The target was a bacterial 5'-deoxynucleotidase.

Target sequence: MIPLETLVEILGLKAVDRAGWVRVGVPGPESVAAHSWGVGWLALALAPPTLNRERLLTYAVLHDLAEVRVGDITPADGISKAEKHLGELRALSELLAERPDLLALATAYEAQGDEEARFVRQLDRLDMALQALAYHRAGHAGMAEFVASAEAVMTDPGLSTLLRKIREAVGR

Starting minibinder sequence: GISLEEFERILQQFTIPQIVEILIELFEEAEESGDSEVQEYINVAVKVLEERAEKEGGDDSDDKDQ

In silico complex, binder last:
């Protein structure tokens, strides 16, 4: 059983701001938890039926959990990918000590070794681009870079089609 | 280097926290080298981790002699 204090700590993810939105000056930006919900919703809406739904949703819920301790680390922070992985896995090992099955799934996501993990990583980028479009329509500047960042790594044809529509709507 | 099958057997001797530490080192090696072969070892280690965690964390059956 996960201790009460650990359950409370993990739900603090609801209060962790997405660092990218903070950096560009969006007031009251979405939390990391809100983003994780969005990734789960996109998995339900967009994943091909050949992918395991339970695994997709589990990955979406878990993928940023470590940020409750380490924060939302961005490329602008100057931390290597390896340093980010180390800090995240250490945090997860402590937070999920009583749930080795969840620790294993969170680690499997980080390894990117199965189709579900790779698809959720694509959805992670799409969620960011959709949020950028919403902020752009609300009048916030500086959103094109987030769409471009997502386009740079998107490989799924259907998701690429959506991203192109997002880029056209952002207009740069 | 050891075979993936031999690596898998060796990992069975480790605790879950130890397998996580091995995975951290493998992630670092993969990033530094860019060697796709390292990804195969990562996949095996994740497989072992998932199997061990399912056995230890989610087994409600009482199959031990009492």

All structures and binding outcomes were computed, not measured.

## Variant 1: F27L

F27L gave a poorer predicted binder than the starting design, which served as the first template. The swap replaced an aromatic ring in the binder's second helix with a smaller, branched hydrophobic side chain. Neither design could be placed on the target reliably, so no contact could account for the difference. Phe27 was retained.

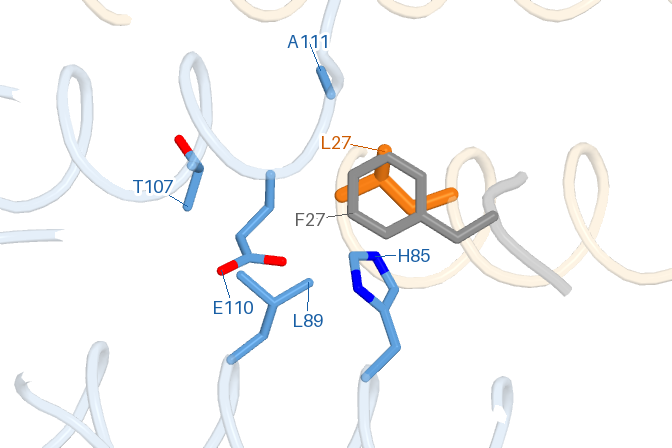
The F27L swap, with the old side chain in gray, the new one in orange, and target residues His85, Leu89, Thr107, Glu110 and Ala111 in blue. These views use one predicted model apiece and draw its polar contacts as dashes; a bond that most other predictions lack is treated as absent in the text.

## Variant 2: F27N

With F27N, the design was a poorer predicted binder than the template. Asparagine put a short, polar amide where the second helix had carried a large nonpolar ring. The binding mode remained uncertain, leaving the loss without a structural explanation, and the swap was discarded.

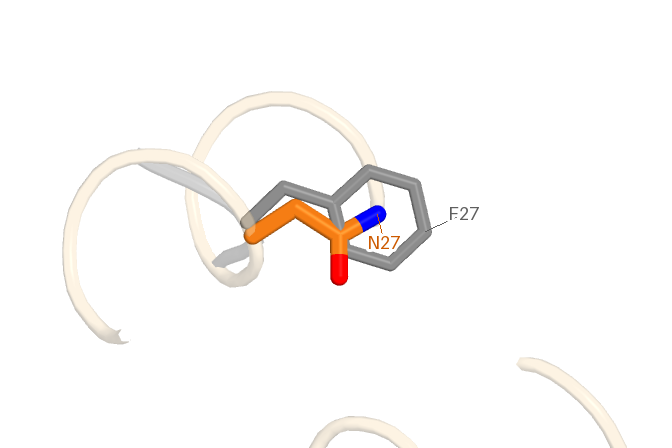
The F27N swap, with the old binder superimposed on the new pose and no target residue near enough to be drawn.

## Variant 3: E50I

E50I produced a far better predicted binder. With glutamate at this position in the third helix, the binder had no well-defined placement on the target. In the variant, Ile50 rested against target Ala108 and Asp114.

A glutamate in the same spot would have brought its negative charge close to that of Asp114, and would have been costly to shield from water. Isoleucine probably relieved both problems while offering a nonpolar surface to the methyl group of Ala108. This variant became the template.

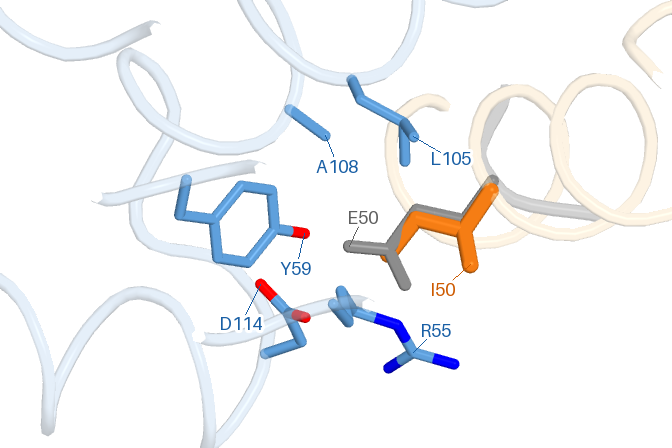
The E50I swap among target Arg55, Tyr59, Leu105, Ala108 and Asp114, with the old binder superimposed on the new pose.

## Variant 4: D60R

D60R left predicted binding about the same. Position 60 lay in a binder loop, and neither aspartate nor arginine made a persistent contact with the target from there. The reversed charge apparently had little to act on, and the template kept Asp60.

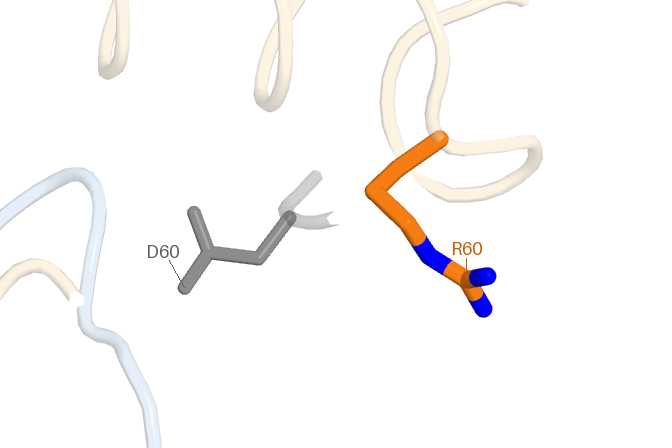
The D60R swap, with the old binder overlaid on the new pose and no target residue within drawing range.

## Variant 5: Q39H

The Q39H variant was a far poorer predicted binder than the template. Gln39, in the binder's third helix, had only grazed target Ala111, and histidine made no lasting contact at all. So small a change in contacts did not explain so large a loss. Glutamine is more flexible than histidine and generally suits helices better, which may have contributed. The swap was not carried forward.

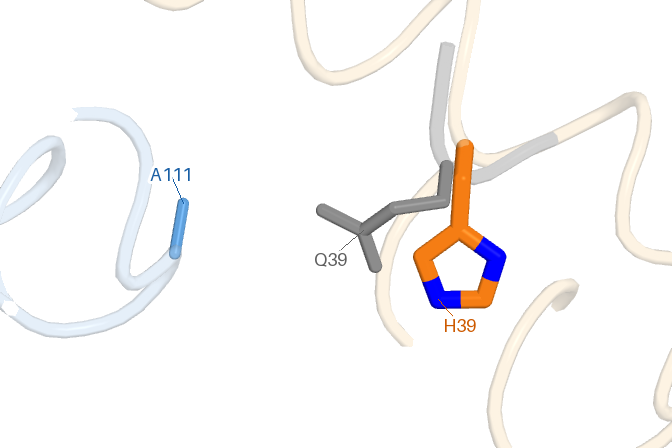
The Q39H swap, shown with target Ala111.

## Variant 6: E28I

E28I yielded a comparable predicted binder. Glu28, in the binder's second helix, had made marginal contact with target Leu86, whereas isoleucine packed against it, pairing two hydrophobic side chains. At the same time, the neighboring binder residue Phe27 lost its contact with target His85. The gain and the loss may have offset each other, and the template was left as it was.

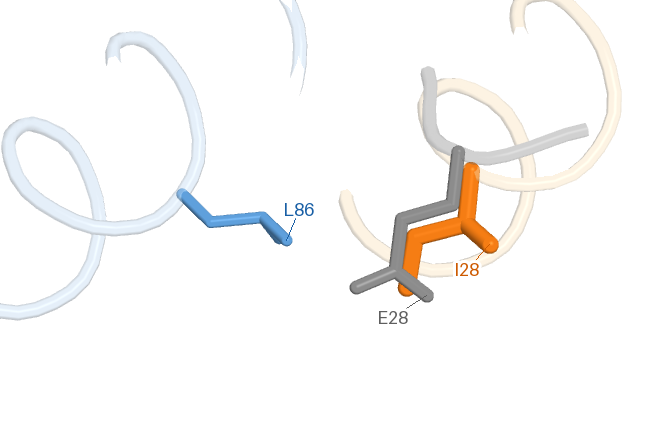
The E28I swap beside target Leu86.

## Variant 7: A53L

A53L made the design a poorer predicted binder. Like alanine before it, leucine at this third-helix position lay against target Asp101 and Leu105, but contacts shifted elsewhere. Binder Ile16 lost target Pro100 and Ala104, and binder Val20 moved from target Leu103 to Ala104. Binder Ile42 and Asn43 gained contacts with target Ala111 and Gly113, respectively.

This pattern suggested that the bulkier side chain acted as a wedge, loosening one end of the interface as the other end closed. Ala53 was kept.

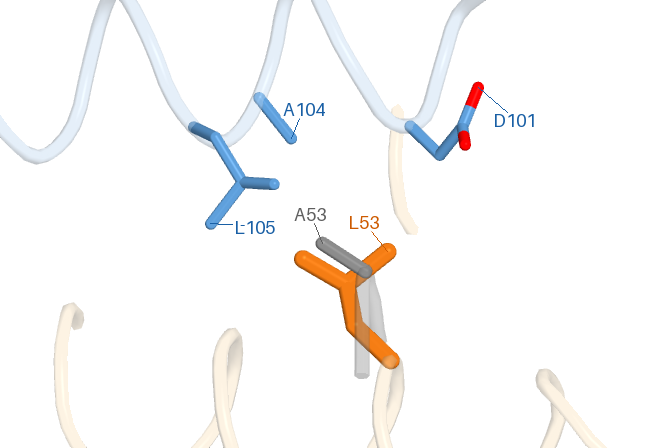
The A53L swap with target Asp101, Ala104 and Leu105.

## Variant 8: I42G

I42G resulted in a far poorer predicted binder. Ile42, in the binder's third helix, had brushed target Ala111, and glycine had no consistent contact. That light touch alone seemed too little to account for the outcome. Glycine tends to destabilize helices, and removing a large hydrophobic side chain may also have weakened the binder's own packing. The template retained Ile42.

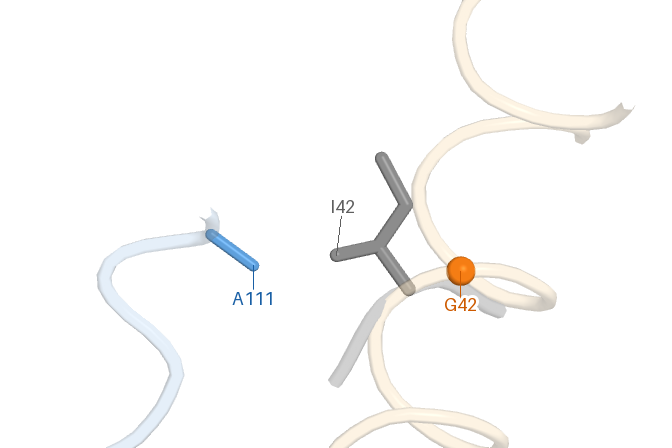
The I42G swap, drawn with target Ala111.

## Variant 9: E54R

After E54R, the design was a poorer predicted binder than the template. Glu54, in the binder's third helix, had formed a salt bridge with target Arg55, while the incoming arginine made only glancing contact with that residue. The likely cause of the loss was that a pair of opposite charges had been replaced by two positive ones. The glutamate stayed.

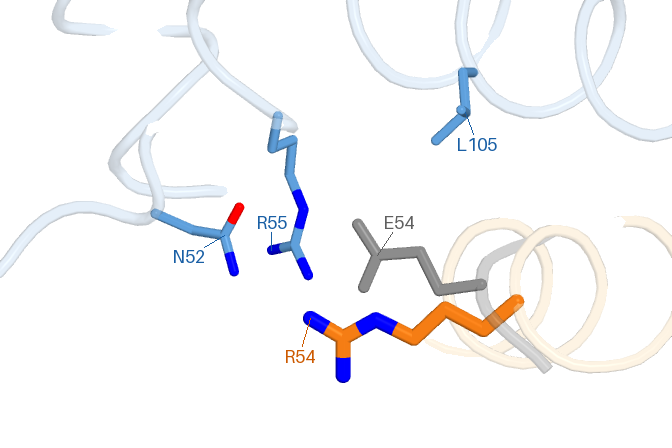
The E54R swap near target Asn52, Arg55 and Leu105.

## Variant 10: F27M

F27M gave a better predicted binder. From the second helix, Phe27 had packed against target His85, Leu89 and Ala111; methionine kept His85 and Ala111 and exchanged Leu89 for Glu110. Elsewhere, binder Leu23 gained target Ala111 and binder Val46 gained target Asp114, while binder Leu49 lost target Thr107 and binder Ile50 lost target Ala108.

A flexible, unbranched hydrophobic chain may have let the helices settle more favorably than the rigid ring did. Leucine and asparagine had been tried here only before E50I, so they offered no direct comparison. F27M was carried forward, making the template E50I+F27M.

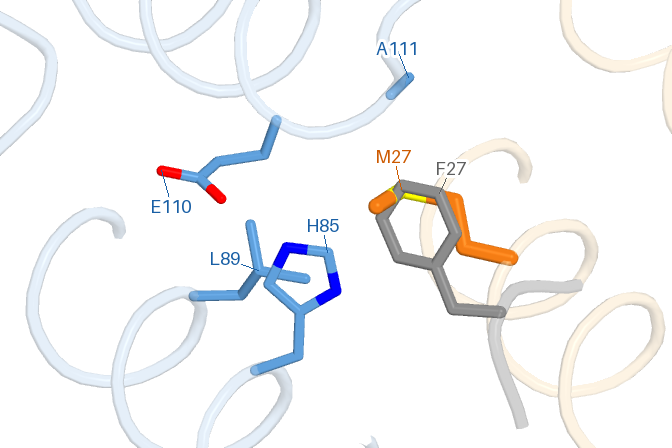
The F27M swap among target His85, Leu89, Glu110 and Ala111.

## Variant 11: A53G

A poorer predicted binder resulted from A53G. Binder Ala53 had sat against target Asp101 and Leu105, whereas glycine only skimmed these residues and Ala104. Binder Leu49 regained target Thr107 and binder Glu54 picked up target Leu105, but binder Val46 lost target Asp114.

The new contacts apparently did not make up for the missing methyl group and the loss at Val46 in this template. Glycine's weak preference for helices may also have played a part. The swap was dropped.

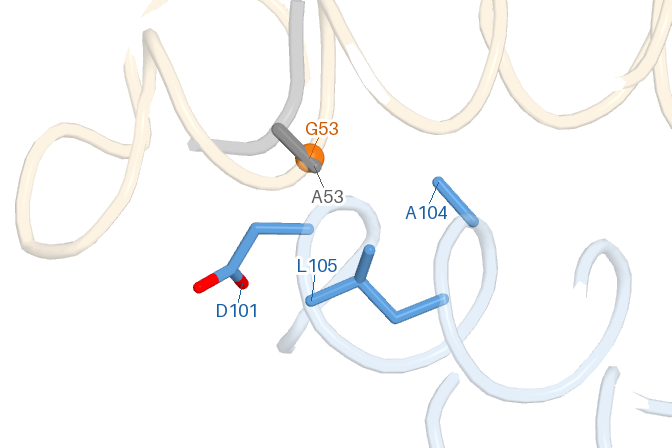
The A53G swap facing target Asp101, Ala104 and Leu105.

## Variant 12: L23M

The L23M variant was a better predicted binder than the template. Leucine and methionine at this second-helix position had the same target partners, Thr107 and Ala111. The differences appeared at other positions, where binder Ile24 came to rest on target Leu86 and binder Leu49 on target Thr107.

The benefit therefore seemed indirect. Methionine is about as large as leucine but lacks its branch, and may have allowed neighboring side chains from both helices to approach the target more closely. The template became E50I+F27M+L23M.

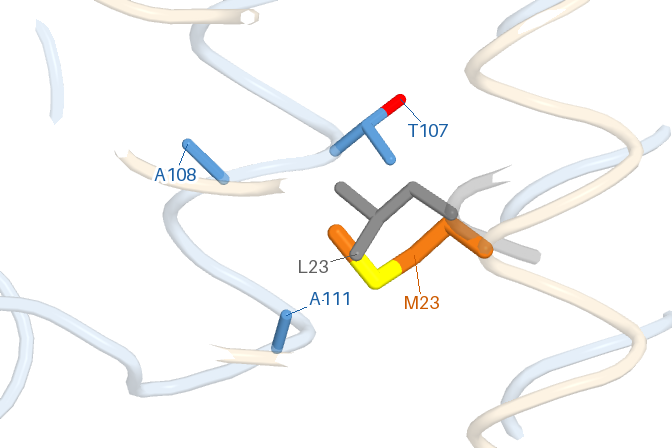
The L23M swap with target Thr107, Ala108 and Ala111.

## Variant 13: G57F

G57F led to a poorer predicted binder. Gly57, in the binder's third helix, had been in faint contact with target Asp101, and the much larger phenylalanine achieved no more. In addition, binder Glu56 now lay close to Asp101. Repulsion between the two carboxylates, together with an aromatic ring that found no hydrophobic partner on the target, plausibly explained the loss. Gly57 was retained.

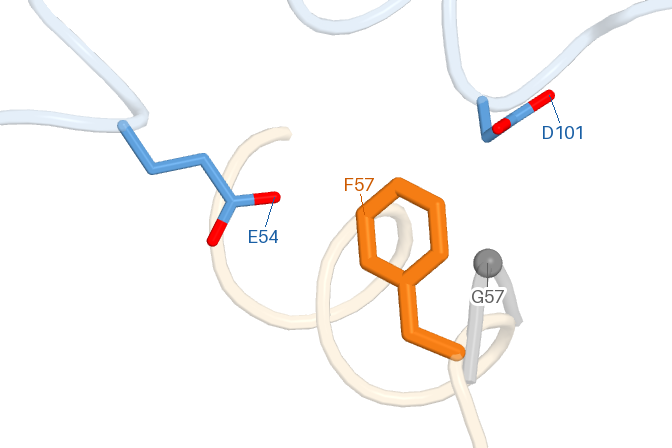
The G57F swap, shown with the target's Glu54 and Asp101.

## Variant 14: A53G

A53G, now made in the template containing Met23, gave neither a better nor a poorer predicted binder. As before, alanine's packing against target Asp101 and Leu105 gave way to light contact with those residues and Ala104, and binder Glu54 gained target Leu105.

This time binder Val46 did not lose target Asp114, which may be why glycine was tolerated. The value of the alanine methyl group thus appeared to depend on the surrounding interface. The template kept Ala53.

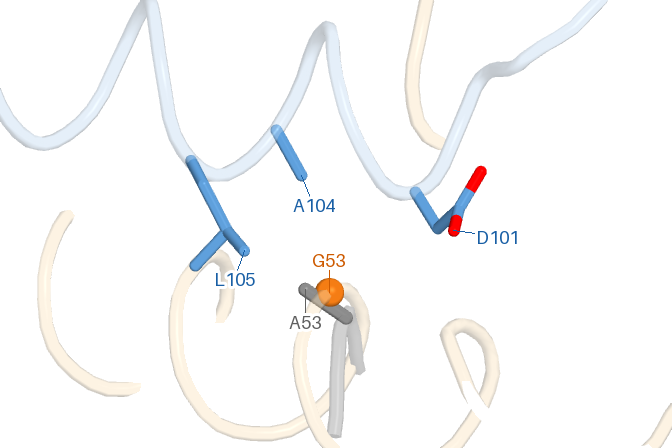
The A53G swap alongside target Asp101, Ala104 and Leu105.

## Variant 15: I16V

Predicted binding was essentially unchanged by I16V. Ile16, in the binder's second helix, had packed against target Pro100 and Ala104. Valine preserved both contacts and added target Leu103. Both side chains are hydrophobic and branch next to the backbone, and this nonpolar patch seemed to accept either. The swap was not adopted.

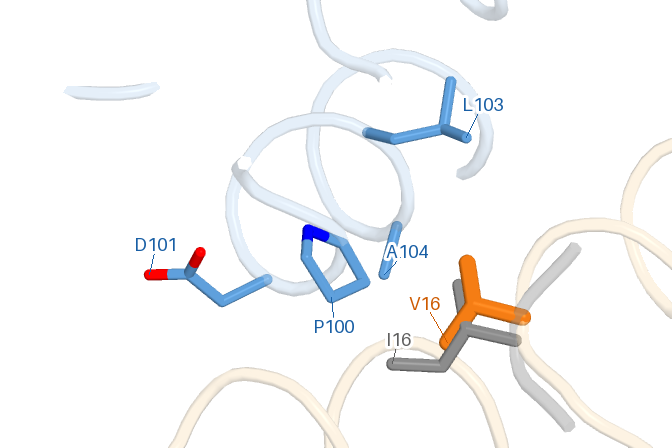
The I16V swap near target Pro100, Asp101, Leu103 and Ala104.

## Variant 16: E21W

With E21W, the design became a poorer predicted binder. Neither glutamate nor tryptophan at this second-helix position held a stable contact with the target, so the contacts did not explain the result. In general, a charged residue suits a water-facing helix surface better than a large aromatic one does. Glu21 remained in the template.

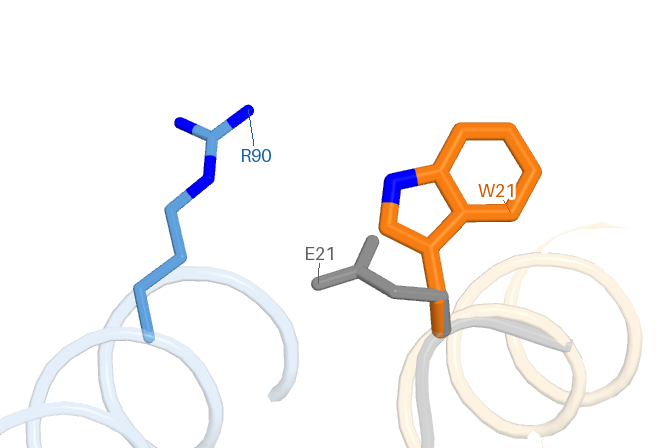
The E21W swap, drawn with target Arg90.

## Variant 17: D60R

D60R, repeated in the template carrying both methionines, gave a roughly equivalent predicted binder. Asp60, in the binder loop, had no regular target partner, whereas arginine now lay against target Arg99. Arginine side chains can stack, but doing so brings two positive charges together, and repulsion may have cancelled any benefit from the packing. The swap was not kept.

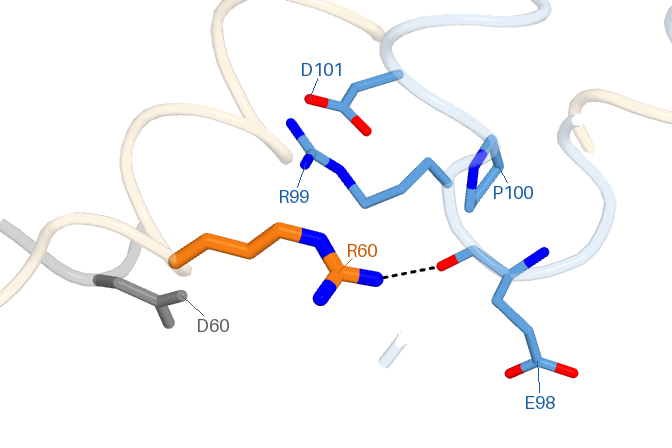
The D60R swap with target Glu98, Arg99, Pro100 and Asp101.

## Final design and target preferences

The best design was E50I+F27M+L23M, a far better predicted binder than the starting sequence, with a confidently modelled interface.

Final sequence: GISLEEFERILQQFTIPQIVEIMIELMEEAEESGDSEVQEYINVAVKVLIERAEKEGGDDSDDKDQ

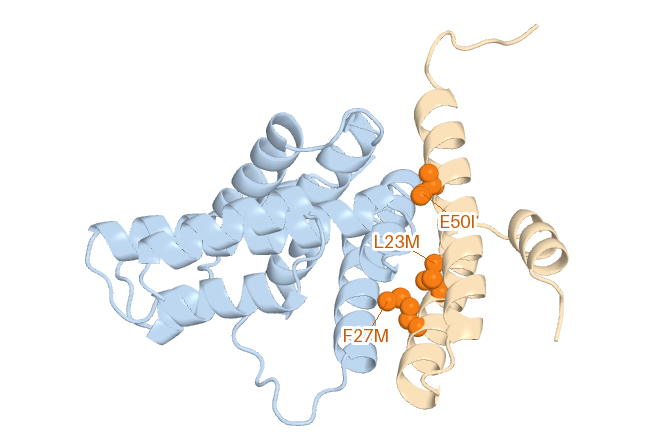
The whole final complex, with the target in pale blue, the binder in pale orange, and the side chains changed by E50I+F27M+L23M as orange spheres.

The predictions favored a largely hydrophobic face built from the binder's second and third helices. Along the second helix, Ile16 met target Pro100 and Ala104, Val20 met target Leu103 and Thr107, and Ile24 met target Leu86 and Leu89. Binder Met23 and Met27 shared target Ala111, with the former also reaching Thr107 and the latter His85 and Glu110, while binder Glu31 lay against target Lys81 and Ala82. Flexible methionine was preferred over leucine at position 23 and over phenylalanine at 27, and position 16 accepted isoleucine or valine.

On the third helix, Val46 covered target Ala108, Gly113 and Asp114, and Leu49 covered target Ala104 and Thr107. The predictions strongly favored isoleucine over glutamate at binder position 50, which finally lay against target Arg55 and Asp114. They also favored a small residue at 53, most dependably alanine, opposite target Asp101 and Leu105, and an acidic residue at 54 to pair with target Arg55.

The predictions disfavored added bulk at binder positions 53 and 57, a positive charge at 54 and tryptophan at 21. They also favored keeping binder Gln39 and Ile42: although both made little contact with the target, replacing them with histidine and glycine, respectively, caused large losses in predicted binding.